An acyl carrier protein, here from Cystobacterineae, is a small target whose sequence mixes charged and nonpolar side chains. A binder has to bury nonpolar surface without leaving polar groups stripped of water and short of partners. No binder discussed here has been made or assayed, so structures and binding effects alike are predictions.

The target sequence: MTDGFFSGIARKLGFASEEKPHIIPDEAGLRAWLVQWLAKQIKVEPSQIDTAKRFDEYGLDSRVAVQVSGELEKIIERRLSPALLFEYPTIDELAKALAKDTAEQSDAVEA

The starting nanobody, numbered sequentially rather than by an antibody scheme: EVQLVESGGGLVQAGGSLRLSCVASGITIEDSIMAWYRQPPGNERDWVATIIDDQTYYADSVKGRFTVSRDNAKNTLYLQMNSLEPEDTATYYCWDALNRIWGQGTLVTVSS

Each step is compared with the parent sequence, the best design up to that point.

## Step 1: T50V

As for T50V, the binder ends up with better predicted binding. In CDR2, threonine and valine both rest against the target's P82, although the binder's I52 now loses touch with that proline. Valine keeps threonine's shape but trades its hydroxyl for a methyl, which probably suits the nonpolar ring better. V50 joins the parent sequence.

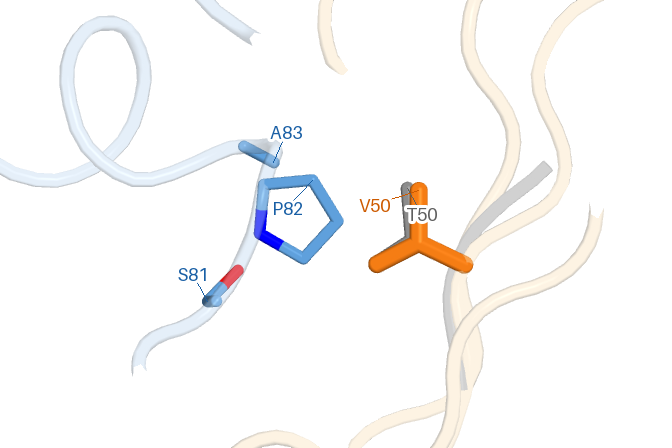
T50V beside target residues S81, P82 and A83, with the old side chain gray, the new one orange and the target's residues blue. These views use one predicted model apiece and draw its polar contacts as dashes; some don't hold up in repeat predictions, and the text doesn't count them.

## Step 2: Y57V

The Y57V variant is predicted to engage the target less strongly than the parent sequence does. This CDR2 tyrosine lies against the target's V66 and P82, and with valine the complex cannot be modelled reliably. In this arrangement, the shorter side chain may be unable to span those residues. Y57 stays.

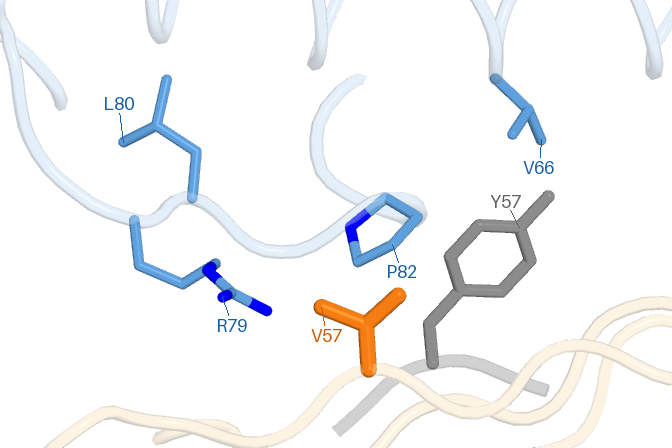
Y57V with target residues V66, R79, L80 and P82.

## Step 3: R100K

R100K seems to diminish predicted affinity. The CDR3 arginine forms a salt bridge with the target's D56, despite the like charge of the target's R54 nearby. Lysine yields no dependable binding geometry, which suggests that arginine's reach or its broad hydrogen-bonding group matters beyond charge alone. R100 stays.

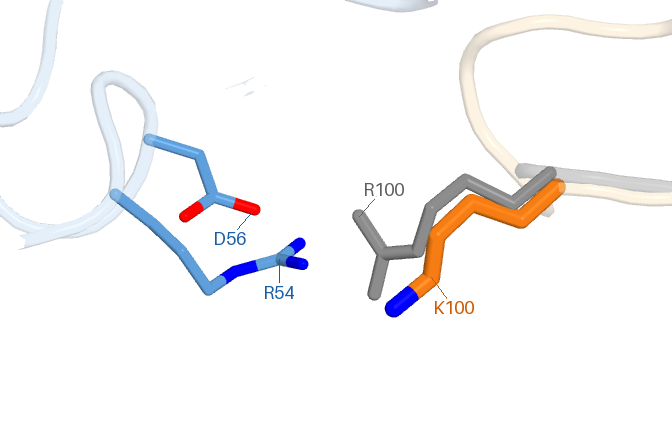
R100K laid onto the earlier design's pose, with target residues R54 and D56.

## Step 4: Q55I+A97V

The thing to know about Q55I+A97V is that it strengthens the modelled interaction. In CDR3, A97 touches the target's F86, and the larger valine reaches A83 as well. CDR2 position 55 has no lasting contact before or after, while the binder's Y57 leaves the target's V66. Extra nonpolar contact at 97 is a plausible explanation, but neither mutation is tested alone. Both are carried forward.

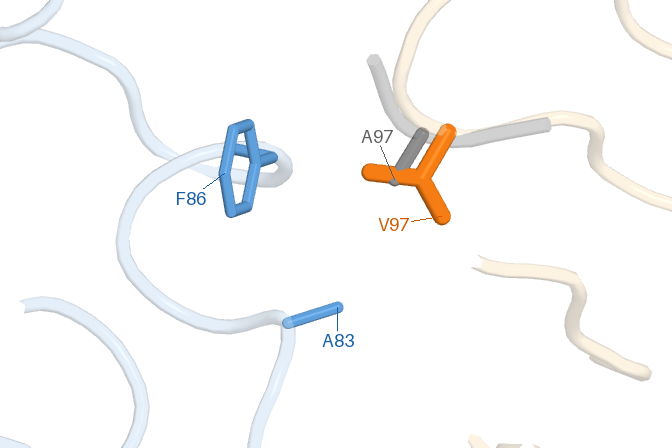
A97V with target residues A83 and F86.

## Step 5: L98P

Let's talk about L98P. It is expected to hurt binding badly. The CDR3 leucine sits against the target's F86, which proline only grazes. A new salt bridge from binder D53 to target R63 does not compensate, nor does separating binder K63 from the like-charged target R79. Proline probably costs nonpolar contact and may also distort the loop. L98 stays.

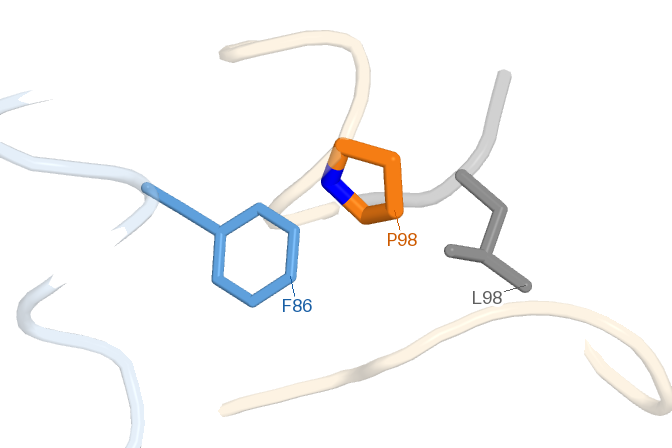
L98P with target residue F86.

## Step 6: I52Y+Y57I

Next comes I52Y+Y57I, and the predicted call is sharply reduced binding. In the parent's CDR2, I52 meets the target's V66 and Y57 meets P82. Exchanging their side chains leaves the binder without a trustworthy position. A bulky ring may not fit at 52, but the two effects cannot be separated, and the pair is dropped.

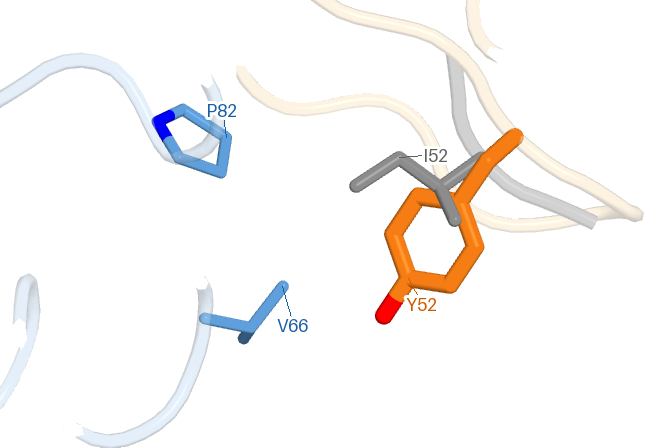
I52Y laid onto the earlier design's pose, with target residues V66 and P82.

## Step 7: Y57V

As for Y57V on the current parent sequence, the binder ends up binding better in the prediction. Valine keeps tyrosine's contact with the target's P82, but the binder shifts. Its framework Y37 gives up hydrogen bonds to the target's S81 and E87, along with its packing against E87. In exchange, framework D46 forms a salt bridge with the target's R79, and framework W47 gains hydrogen bonds involving the backbone, to target R79 and L80.

The same mutation lost in step 2, before Q55I+A97V. Tyrosine has since left the target's V66, so its ring may have become dispensable. A mutation's value can depend on its background, and V57 is now kept.

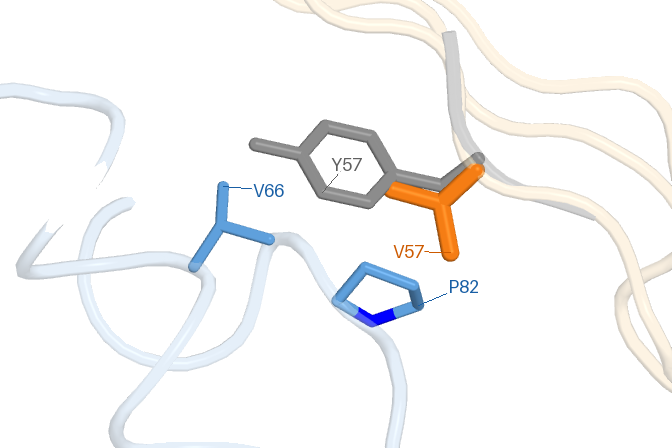
Y57V, with the old binder laid onto the new pose and target residues V66 and P82 drawn.

## Step 8: I52S+I55D+V57F

The I52S+I55D+V57F variant engages the target far less strongly than the parent sequence, according to the prediction. All three positions in CDR2 now touch the target: I52 at A83 and F86, I55 at S62, R63 and V66, and V57 at P82. The variant has no reliable docked structure. Replacing both isoleucines with polar residues likely sacrifices packing, though the phenylalanine could also contribute. None is kept.

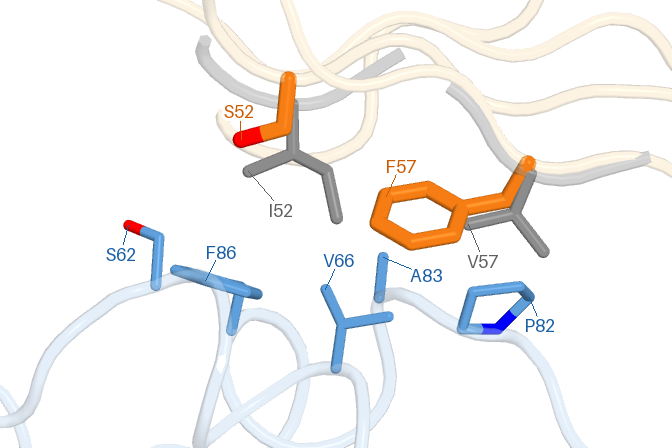
V57F and I52S laid onto the earlier design's pose, with target residues S62, V66, P82, A83 and F86.

## Step 9: V50M

V50M seems to diminish predicted affinity greatly. Valine nestles against the target's P82, whereas methionine gives no credible complex. Both are nonpolar, so the likely difficulty is fitting a long, flexible chain where a compact one sits well. V50 stays.

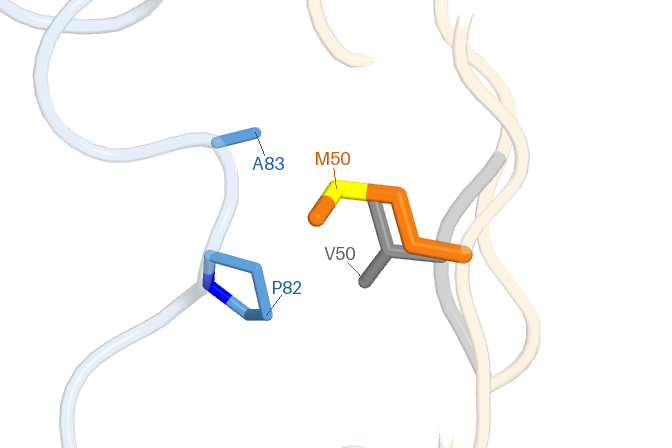
V50M laid onto the earlier design's pose, with target residues P82 and A83.

## Step 10: V97H

The thing to know about V97H is that it severely weakens the computed interaction. The valine now lies against the target's A83 and E87, and with histidine the binder's placement becomes uncertain. The imidazole ring may simply be too large for this space. V97 stays.

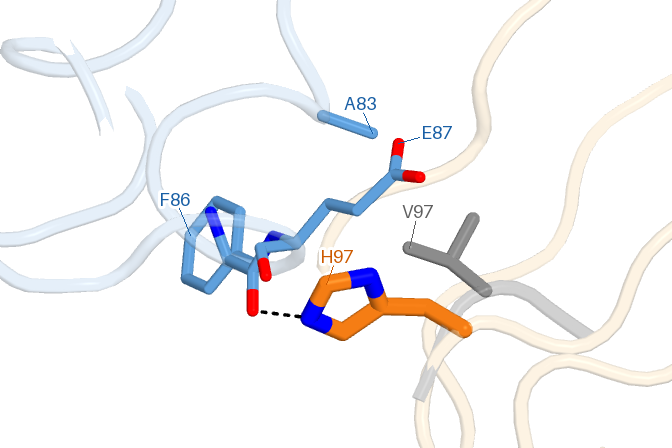
V97H with target residues A83, F86 and E87.

## Step 11: I33V+D53E+V97T

Let's talk about I33V+D53E+V97T. It is predicted to help binding. In CDR1, V33 preserves the contact with the target's F86, and in CDR2, E53 preserves the hydrogen bond to the target's S62. T97 stays against the target's E87 but leaves A83, and binder D54 loses its salt bridge to target R63. These contacts do not explain the gain, and no single mutation can take the credit. All three are carried forward.

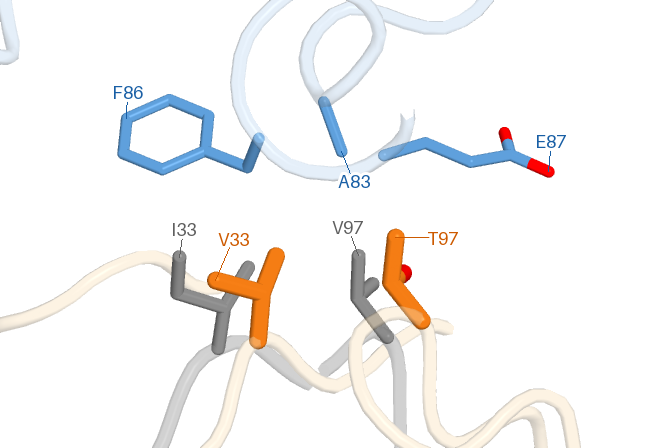
V97T and I33V with target residues A83, F86 and E87.

## Step 12: I55V

For I55V, the predicted call is reduced binding. Isoleucine covers the target's S62 and R63, while valine reaches only R63. The missing carbon probably leaves this helix less well covered, so I55 stays.

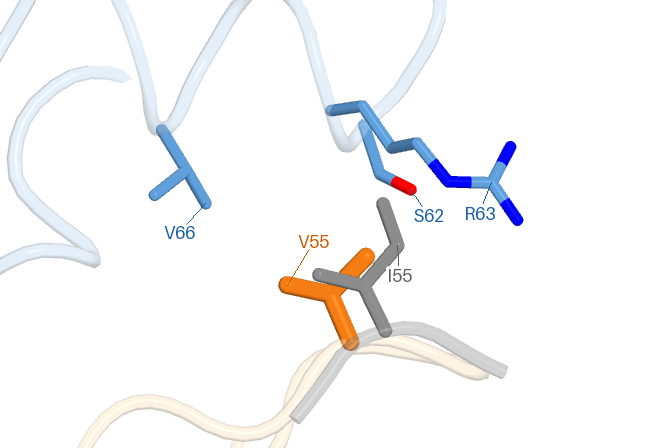
I55V with target residues S62, R63 and V66.

## Step 13: E53S

As for E53S, the binder ends up with much worse predicted binding. Glutamate hydrogen-bonds to the target's S62, as aspartate did earlier, but serine produces no convincing arrangement of the complex. Its short, neutral side chain is probably a poor substitute for a carboxylate acceptor. E53 stays.

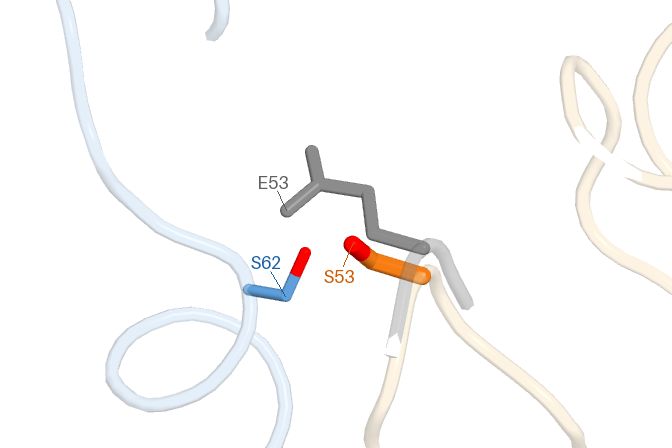
E53S with target residue S62.

## Step 14: E30S

The E30S variant is expected to engage the target about as strongly as the parent sequence does. Neither side chain at this CDR1 position keeps in contact with the target, which likely explains why losing the charge matters so little. E30 is retained.

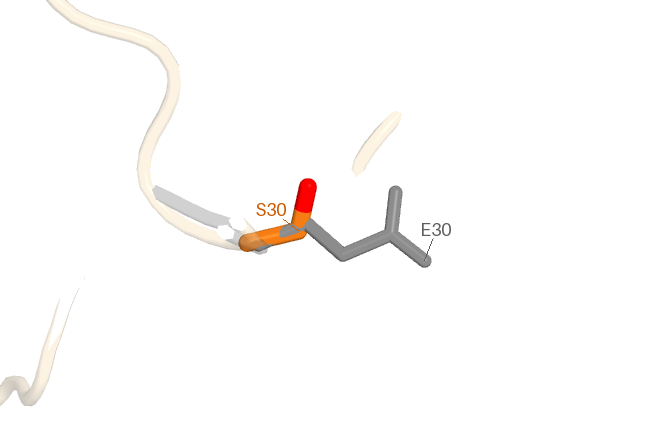
E30S, with no target residue close enough to be drawn.

## Step 15: R100D

R100D seems to cause a large drop in predicted affinity. The arginine now forms a salt bridge with the target's E87 and a hydrogen bond to that residue's backbone. With aspartate, no binding mode emerges clearly. It cannot donate that hydrogen bond and would presumably repel the glutamate. R100 stays.

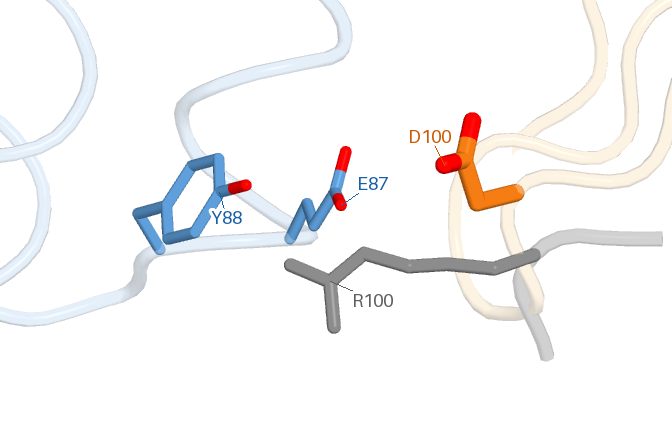
R100D with target residues E87 and Y88.

## Step 16: V33I+E53R+A59E

The thing to know about V33I+E53R+A59E is that it weakens the modelled interaction. I33 touches the target's F86 as valine does, and CDR2 position 59 only brushes the target's R79 with either side chain. R53 loses the hydrogen bond to the target's S62 and hardly meets it. That loss is a likely cause, consistent with E53S, although it is not isolated here. The parent sequence stands.

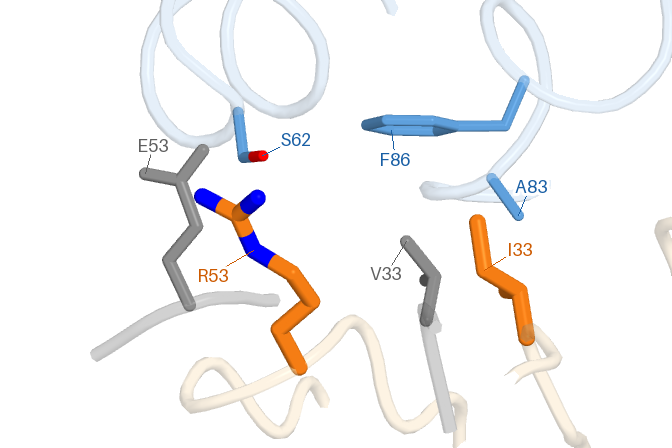
V33I and E53R with target residues S62, A83 and F86.

## What this target wants from a binder

The best design overall comes from step 11 and carries I33V+T50V+D53E+Q55I+Y57V+A97T. Its predicted binding is far better than that of the starting nanobody, and its interface is modelled with confidence.

The final sequence: EVQLVESGGGLVQAGGSLRLSCVASGITIEDSVMAWYRQPPGNERDWVAVIIEDITVYADSVKGRFTVSRDNAKNTLYLQMNSLEPEDTATYYCWDTLNRIWGQGTLVTVSS

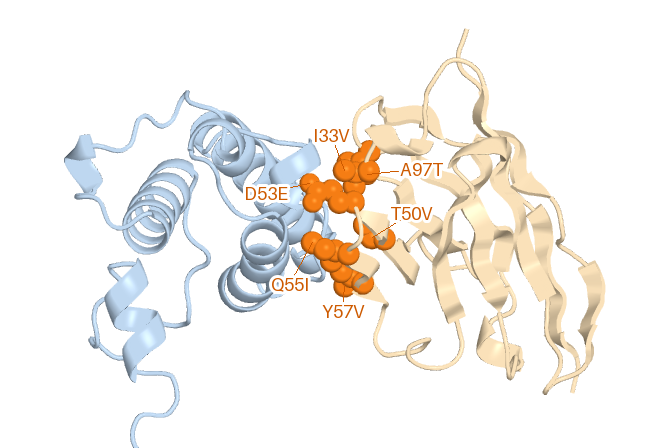
The whole final complex, with the target pale blue, the binder pale orange and side chains that differ from the start as orange spheres.

The predictions favor compact nonpolar side chains around the target's P82, A83 and F86. The binder's V50 and V57 meet P82, though valine at 57 is favored only in the later background. Its I52 covers A83 and F86, and V33 adds to the cover on F86. Against the target's S62 and R63, binder position 55 does better with isoleucine than with valine.

Around that core, the predictions favor matched polar partners: an acid at binder position 53 for the target's S62, and arginine at 100 for the target's E87, with a modest side chain such as T97 alongside. The framework contributes too, with D46 pairing with the target's R79 and W47 lying along the target's loop from R79 to P82.

The predictions argue against methionine at binder position 50, histidine at 97, proline at 98, serine at 53, and lysine or aspartate at 100. Polar replacements at 52 and 55, tyrosine at 52 and arginine at 53 also look unfavorable, but they appear only in combinations, so those warnings are less certain.